# Reading a Protein Interface One Replacement at a Time

The surface covered here is a mostly helical face of the target with two characters. One part is rich in arginine and so positively charged. The other is greasy, built from aromatic and aliphatic side chains, with loops along its edge. The target is an ABC transporter ATPase from Bacteroidota, and the sequence shown may be one domain of it. The binder is a small helical protein of 82 residues.

All structures and outcomes below are computed, not measured, so real binding could turn out differently in the laboratory.

Target sequence: MDYKPLFADLNDASDVWVYVSTEPLSDDQSQALLRSLATFSEGWSSHGRAVHAGYQIIDSQILILGAWIDGGDISGCGIDKSLHLIDGFAATHGFSWLDALSVVYRNTSNQLKVVSRPAFRQLVRNQTVTAETIVLDPTLRVLSDIRAGMLEKPASESWHSMVFQIPQLTAI

Starting binder sequence: GKKTKKQLEKEQKEILELIEKAKQEVASKIKTAEEIYRLLKKKGIKDKDVINSVDNLVEPLQIELFRLFVFEPNVNNYYRKQ

Backbone model:
């Protein structure tokens, strides 16, 4: 996925939040989520200033929300409301967002897989996951990092390689 | 009083250096634990209690290291907004 054009109208310094559902969303779930985000973003303000927002669903499973405010910072209260809306949306529409300690990677068919840490550790040990496996980093917080391609990268270039001791690519 | 840009950059650098030190310490322990796992496998040791001991050692270390990797961007984000 090329993320360089993501939210083209937003400043590089925009705040971002990355959410991953544990399973792909249905078309109905995706449409309901997009409507809720559109309604929320139209009413979103911080300290009396309108927040400029973008949102996108990728592969029916990755939600990226970006936000920018001219001359200011998004207040903690506004951030809390947006996080509450997104968290509550899953409960209302019958799906779950990724647990913070779960791991997301792409299999050989390019499908997103969400697994527990113990399960991912076994995938590394049995060589299903390698240095070349594409992993996701949902901990990113700024749009410039996502545009630079840091959301999805080979495990060798991610914290996953150090945490799970994924063998580095051989120079031979 | 309000901190200067130079003071904030020094603060951030000091915090990140300690976070990096912590990452290396935890990563070293994980590396050794995985070496133990590989040795057990090489020796054909399949005893559940022995294998579980390695996994029980590794699991909290992996969580700790992941949290340190989250700590770094949170620090960077805080200073970006100062």
């Amino acid at each position: 996925m090329d993320y360089k054009p993501l939210f083209a109208d937003l400043n590089d310094a925009s705040d971002v939040w990355v959410y991953v559902s544990t399973e792909p969303l249905s078309d109905d779930q995706s449409q309901a989520l997009l409507r809720s985000l559109a309604t929320f973003s139209e009413g979103w303000s911080s300290h009396g200033r309108a927040v400029h927002a973008g949102y996108q669903i990728i592969d029916s499973q990755i939600l990226i929300l970006g936000a920018w405010i001219d001359g200011g910072d998004i207040s903690g209260c506004g951030i809390d409301k947006s996080l509450h809306l997104i968290d509550g949306f899953a409960a209302t529409h019958g799906f779950s967002w990724l647990d913070a300690l779960s791991v997301v990677y792409r299999n050989t068919s390019n499908q997103l897989k969400v697994v527990s840490r113990p399960a991912f550790r076994q995938l590394v040990r049995n060589q299903t996951v390698t240095a070349e496996t594409i992993v996701l980093d949902p901990t990113l917080r700024v749009l410039s990092d996502i545009r630079a391609g840091m959301l999805e990268k080979p495990a060798s270039e991610s914290w996953h390689s150090m945490v799970f001791q994924i063998p580095q690519l051989t120079a031979i | 009083g309000k901190k200067t840009k130079k003071q904030l950059e020094k603060e951030q650098k000091e915090i990140l250096e300690l976070i990096e030190k912590a990452k290396q310490e935890v990563a070293s322990k994980i590396k050794t634990a995985e070496e133990i796992y590989r040795l057990l496998k090489k020796k054909g040791i399949k005893d559940k209690d022995v294998i579980n001991s390695v996994d029980n050692l590794v699991e909290p270390l992996q969580i700790e290291l992941f949290r340190l990797f989250v700590f770094e961007p949170n620090v960077n984000n805080y200073y970006r907004k100062q």

On the target, Arg117, Arg121 and Arg125 form the charged part. Trp159, Met162, Val163 and Phe164 form much of the greasy part, and Thr139 and Leu140 lie in a neighbouring loop. The binder's first helix brings Ala27, Ile30, Glu34 and Tyr37 to this surface. Its second helix supplies most of the rest, from Asp55 to Lys81.

Each candidate below carries replacements made together on the incumbent, the best design so far. The starting binder is the first incumbent.

## 1. Glutamine 62 to leucine, leucine 65 to isoleucine

Both replacements are on the binder's second helix. The candidate is expected to be a much weaker binder, and the incumbent stays.

In the incumbent, Gln62 hydrogen-bonds to the target's Arg121 and to the backbone of Val163, and also rests against Val163 and Phe164. Leu65 touches Met162 and Val163. The model finds no reliable placement for the candidate, so its new contacts cannot be read. Leucine 62 cannot form the polar side-chain contacts of glutamine, which may contribute, but the pair is not separated.

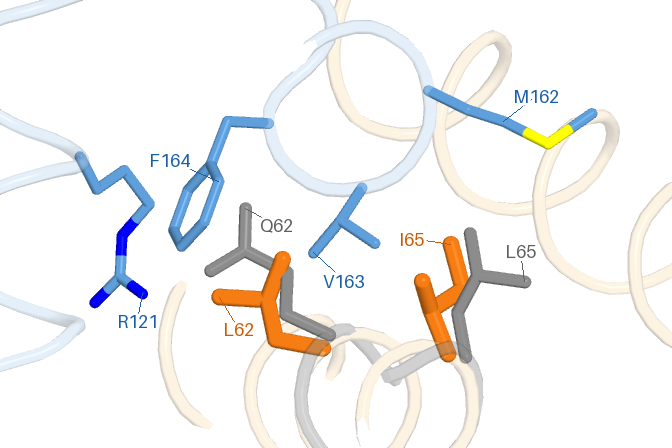
Glutamine 62 to leucine and leucine 65 to isoleucine, laid onto the earlier design's pose near target residues Arg121, Met162, Val163 and Phe164, with old side chains gray, new ones orange and the target's blue. Dashes in these pictures mark polar contacts in a single prediction; the description keeps to bonds found in a majority of the models.

## 2. Glutamate 59 to aspartate, leucine 65 to arginine

Again both replacements are on the second helix. The model predicts a large loss, and the incumbent is kept.

Glu59 forms salt bridges with the target's Arg117 and Arg121 and touches Pro118. Aspartate keeps the negative charge on a shorter side chain. Leu65 sits against Met162 and Val163, where arginine brings a positive charge to a greasy patch. That mismatch is a plausible cause, though the model gives no dependable placement to confirm it, and the shorter acid could also matter.

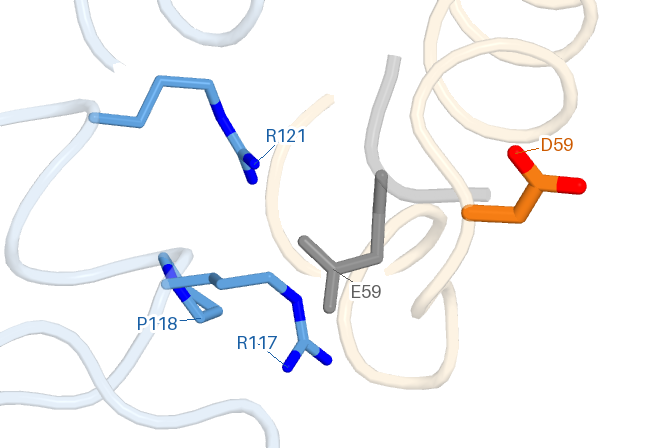
Glutamate 59 to aspartate, laid onto the earlier design's pose near target residues Arg117, Pro118 and Arg121.

## 3. Valine 70 to alanine, proline 73 to glutamine

These replacements lie further along the second helix. The candidate is more likely to bind, by the model, and becomes the incumbent.

Val70 touches the target's Thr139, and alanine gives up that contact. Pro73 has no steady partner, whereas Gln73 hydrogen-bonds to both the side chain and the backbone of Thr139 and rests on Leu140. Elsewhere, the binder's Arg80 loses a hydrogen bond to the backbone of Ala13. The new polar contacts from Gln73 probably outweigh these losses, although the two replacements were not tried apart.

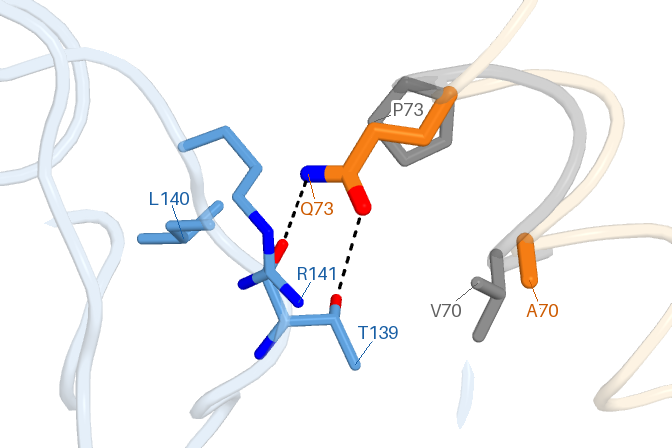
Proline 73 to glutamine and valine 70 to alanine, beside target residues Thr139, Leu140 and Arg141.

## 4. Isoleucine 30 to alanine, glutamate 34 to lysine, lysine 81 to arginine

Two replacements fall on the first helix and one near the end of the second. This candidate is expected to bind far more weakly, so the incumbent is unchanged.

Ile30 rests against the target's Gln165, Glu34 pairs with Arg125, and Lys81 pairs with Asp15. Alanine is smaller than isoleucine, and arginine preserves the positive charge at 81. Lysine 34 reverses a charge, setting positive near positive, which is a likely source of trouble. No trustworthy placement emerges, and the three effects remain entangled.

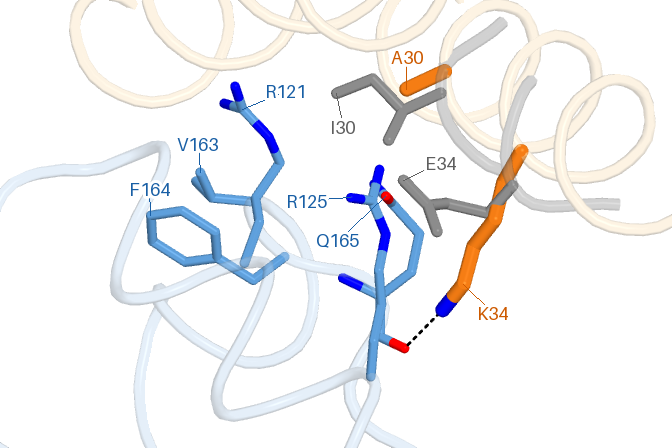
Glutamate 34 to lysine and isoleucine 30 to alanine, near target residues Arg121, Arg125, Val163, Phe164 and Gln165.

## 5. Isoleucine 30 to lysine, phenylalanine 66 to tyrosine

One replacement is on each helix. The result is another large predicted loss, and the incumbent remains.

Ile30 touches the target's Gln165, while Phe66 lies against Leu101, Thr139 and Trp159. Tyrosine keeps the aromatic ring but adds a polar hydroxyl, and lysine swaps a greasy side chain for a charged one. Either change could disturb a largely nonpolar fit. The model offers no clear placement, so the blame cannot be divided.

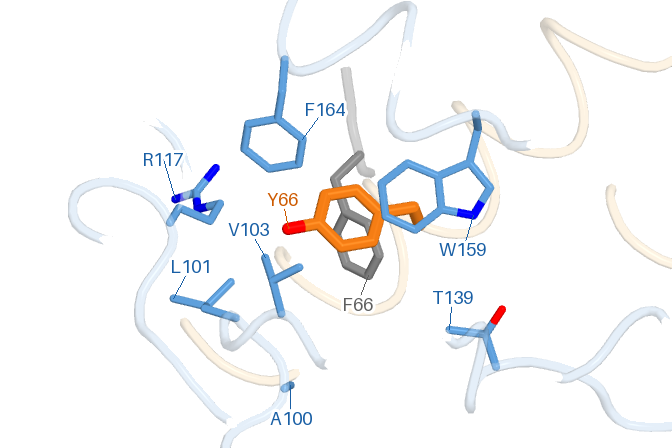
Phenylalanine 66 to tyrosine, near target residues Ala100, Leu101, Val103, Arg117, Thr139, Trp159 and Phe164.

## 6. Aspartate 55 to leucine, isoleucine 63 to methionine, arginine 80 to tyrosine

All three positions are on the second helix. The candidate is much less likely to bind, by the model, and is not carried forward.

Here the binder settles in a different pose. Asp55 had salt bridges with the target's Arg121 and Arg125; Leu55 instead touches Asp99 and Leu101. Residue 63 moves from Arg117 to Thr139, and Tyr80 finds no steady partner where Arg80 had rested on Val142. Leucine has no charge to offer the arginines, which may help explain the shift, but the other two replacements could share in it.

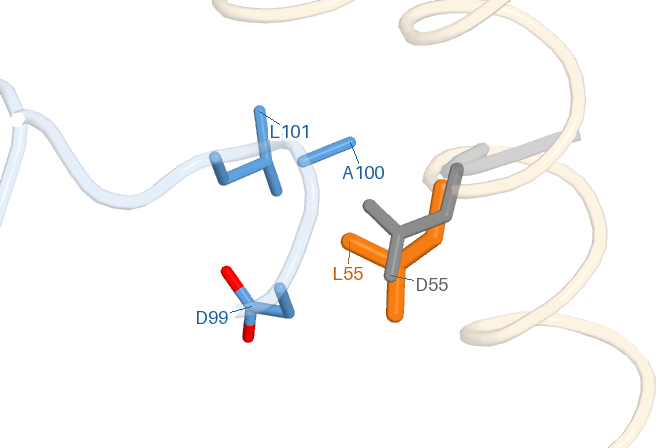
Aspartate 55 to leucine, with the old binder laid onto the new pose, near target residues Asp99, Ala100 and Leu101.

## 7. Leucine 18 to arginine, aspartate 55 to glutamate, glutamine 62 to glutamate

The first replacement is on helix one, the others on helix two. The model predicts a gain, and this candidate becomes the incumbent.

Residue 18 has no steady target contact before or after. Glu55 keeps the salt bridges of Asp55 with the target's Arg121 and Arg125. Glu62 gives up glutamine's hydrogen bonds but forms salt bridges with Arg117 and Arg121, still resting on Val163 and Phe164. Nearby, Glu59 loses its salt bridge with Arg121 and settles against Arg117. Added negative charge beside the arginines is a reasonable explanation, though the replacements arrive together.

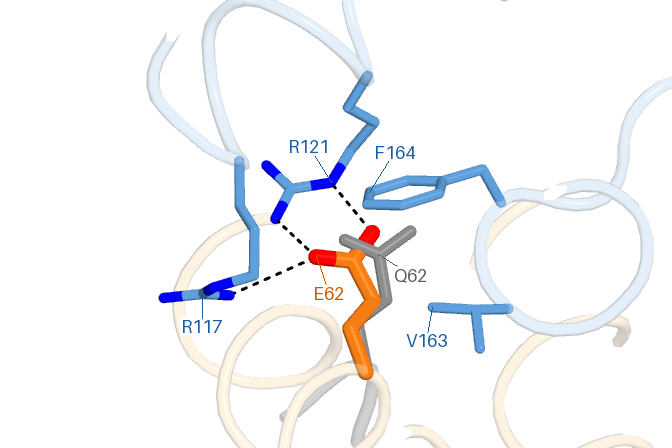
Glutamine 62 to glutamate, near target residues Arg117, Arg121, Val163 and Phe164.

## 8. Valine 58 to isoleucine, glutamate 59 to aspartate

These neighbours sit on the second helix, facing the arginines. The candidate is expected to be a stronger binder, and takes over as the incumbent.

Ile58 rests on the target's Arg121, just as Val58 did. Asp59 forms salt bridges with both Arg117 and Arg121, where Glu59 had reached only Arg117, and its own backbone hydrogen-bonds to Arg117. Glu55 also gains a hydrogen bond to Gln122, and Glu62 now touches Arg117. The fuller charge pairing may drive the gain. Aspartate 59 also appeared in candidate 2, so its effect seems to depend on what accompanies it.

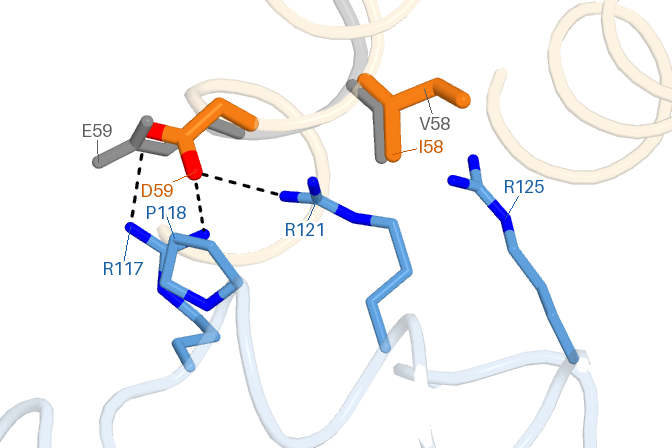
Glutamate 59 to aspartate and valine 58 to isoleucine, near target residues Arg117, Pro118, Arg121 and Arg125.

## 9. Lysine 31 to phenylalanine, glutamate 55 to tyrosine

One replacement is on the first helix, one on the second. This is a predicted loss, and the incumbent holds.

Residue 31 makes only marginal contact with the target's Gln165 in either form. Glu55 has salt bridges with Arg121 and Arg125 and a hydrogen bond to Gln122. Tyr55 hydrogen-bonds to Gln122 and Arg125 but carries no negative charge, the likeliest reason for the drop. The backbone hydrogen bond from Asp59 to Arg117 also disappears.

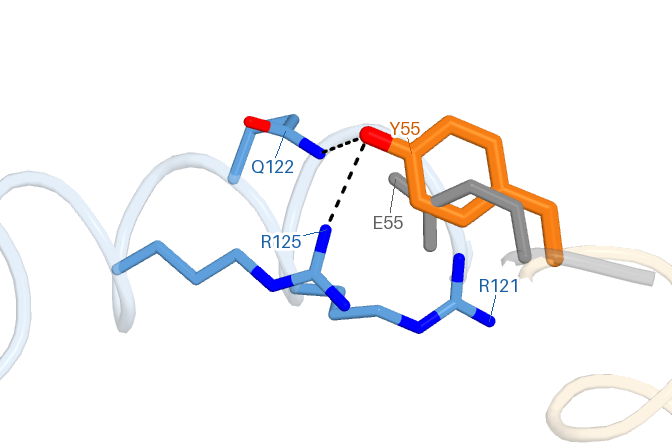
Glutamate 55 to tyrosine, near target residues Arg121, Gln122 and Arg125.

## 10. Glutamate 55 to aspartate, phenylalanine 66 to isoleucine

Both replacements are on the second helix. The model expects essentially no change in binding, and the incumbent stays.

Asp55 retains the salt bridges with the target's Arg121 and Arg125 but loses the hydrogen bond to Gln122. Ile66 keeps touching Leu101 and Trp159, trading Thr139 for Val163. Further off, Arg80 gains a salt bridge with Asp15, while Gln73 loses its hydrogen bond to the Thr139 side chain and its contact with Leu140. Gains and losses may roughly cancel.

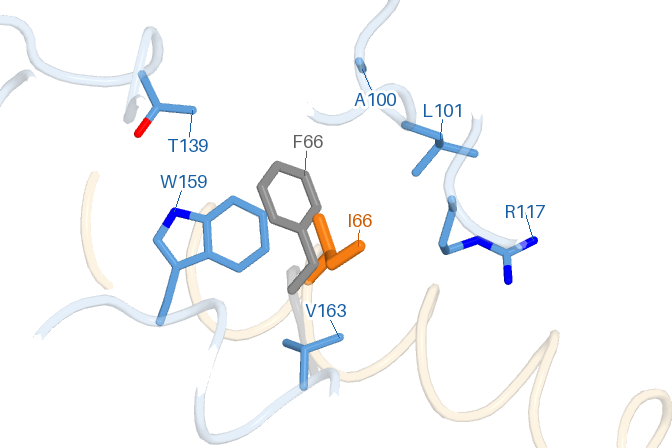
Phenylalanine 66 to isoleucine, near target residues Ala100, Leu101, Arg117, Thr139, Trp159 and Val163.

## 11. Glutamine 24 to leucine, lysine 31 to glutamine

Both positions are on the first helix. Predicted binding is about level with the incumbent, which is retained.

Residue 24 only grazes the target's Met162, and residue 31 only grazes Gln165, both before and after. With so little contact at stake, a flat result is unsurprising.

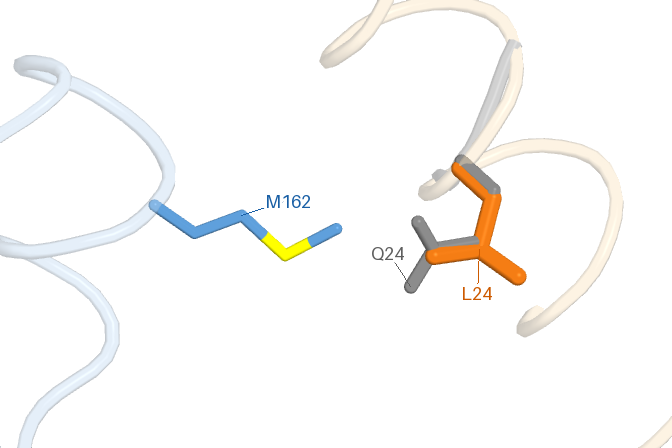
Glutamine 24 to leucine, near target residue Met162.

## 12. Glutamate 55 to tyrosine, glutamine 73 to glutamate

Both replacements are on the second helix. The candidate is expected to be a far weaker binder, and the incumbent is kept.

Tyr55 again replaces the salt bridges with hydrogen bonds to the target's Gln122 and Arg125. Glu73 still touches Leu140 but loses both hydrogen bonds to Thr139 and places its negative charge close to Asp145. Repulsion there probably adds to the charge lost at 55. A few new contacts, such as Phe66 with Ala100, do not rescue the prediction.

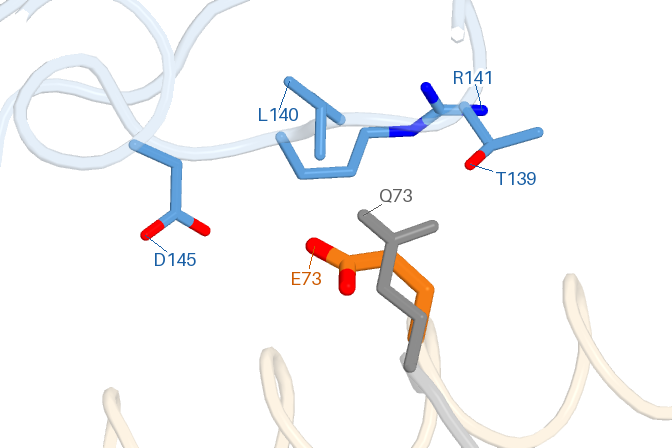
Glutamine 73 to glutamate, near target residues Thr139, Leu140, Arg141 and Asp145.

## 13. Glutamine 24 to tyrosine, lysine 31 to arginine

These are the two first-helix positions of candidate 11. Once more the model sees no real difference, and the incumbent is unchanged.

Tyr24 now rests properly on the target's Met162, where Gln24 made only slight contact. Arg31 stays at the margin of Gln165 and keeps lysine's positive charge. The contacts do not explain why the added touch on Met162 brings no predicted benefit.

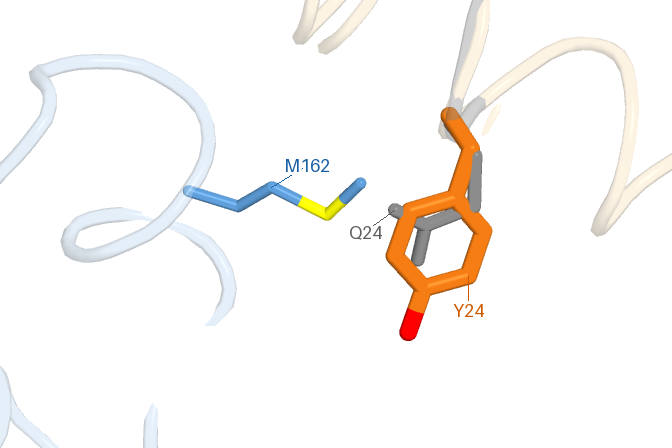
Glutamine 24 to tyrosine, near target residue Met162.

## 14. Glutamate 34 to leucine, leucine 65 to proline, phenylalanine 69 to leucine

The first replacement is on helix one, the others on helix two. A large predicted loss follows, and the incumbent remains.

Glu34 pairs with the target's Arg125, Leu65 touches Met162 and Val163, and Phe69 lies against Trp159, Met162 and Val163. The candidate has no placement the model can trust. Proline tends to disrupt helices, so it is a strong suspect, but the lost charge at 34 and the lost ring at 69 may matter too.

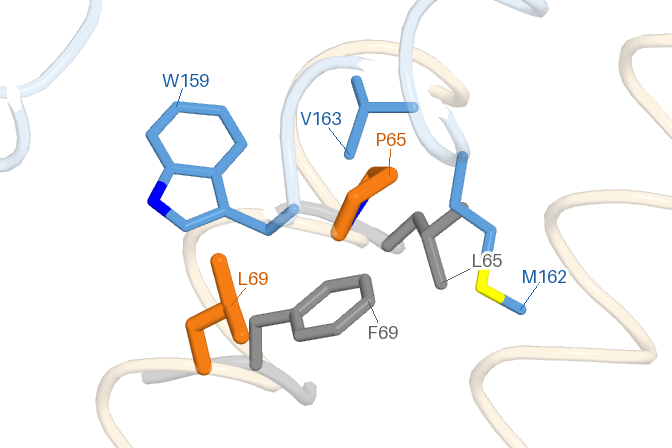
Phenylalanine 69 to leucine and leucine 65 to proline, laid onto the earlier design's pose near target residues Trp159, Met162 and Val163.

## 15. Glutamate 34 to tyrosine, phenylalanine 69 to methionine

One replacement is on each helix. The candidate is less likely to bind, by the model, and the incumbent stands.

Tyr34 touches the target's Arg121, Phe164 and Gln165 but gives up the salt bridge with Arg125. Met69 keeps Trp159 and Met162 and loses Val163. Hydrogen bonds from Glu55 to Gln122 and from the Asp59 backbone to Arg117 also vanish. The missing charge at 34 may contribute, though the share due to methionine is unknown.

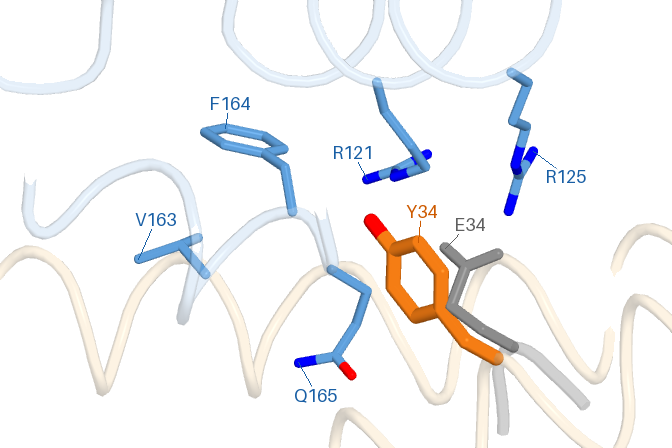
Glutamate 34 to tyrosine, near target residues Arg121, Arg125, Val163, Phe164 and Gln165.

## The final design

The overall best is candidate 8, expected to be a far stronger binder than the starting design. It combines the replacements of candidates 3, 7 and 8.

Final binder sequence: GKKTKKQLEKEQKEILERIEKAKQEVASKIKTAEEIYRLLKKKGIKDKDVINSVENLIDPLEIELFRLFAFEQNVNNYYRKQ

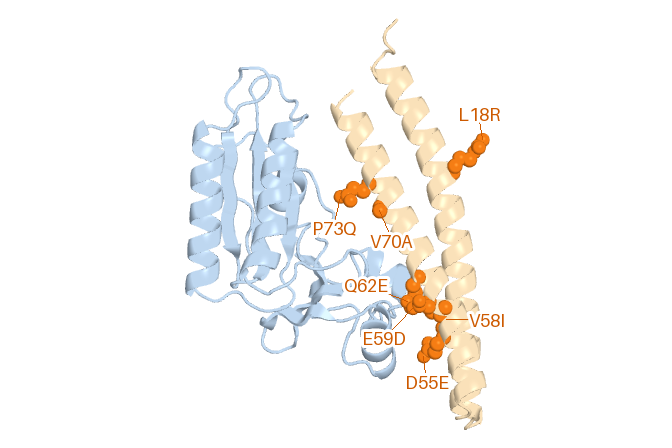
The whole final complex, with the target pale blue, the binder pale orange and the side chains that differ from the start shown as orange spheres.

## What this target wants from a binder

The predictions favor negative charge facing Arg117, Arg121 and Arg125. Binder positions 55, 59 and 62 supply it from the second helix, and Glu34 from the first. At 55, either acid keeps the salt bridges, while candidates with tyrosine or leucine there fare worse. At 34, lysine, leucine and tyrosine all appear in losing candidates, always with other replacements.

Against Trp159, Met162 and Val163, they favor greasy side chains: Leu65, Phe66 and Phe69. Isoleucine at 66 appears tolerable, but tyrosine there, and every replacement tried at 65 or 69, belongs to a weaker candidate. Ile30 also looks worth keeping, with the same caution about combined edits.

Beside Thr139, an uncharged polar side chain, Gln73, suits the loop; glutamate risks repulsion from Asp145. Positions 24 and 31 offer little leverage. Above all, the predictions advise against removing or reversing acids that face the arginines, placing charge in the greasy patch, or putting proline within the interface helix.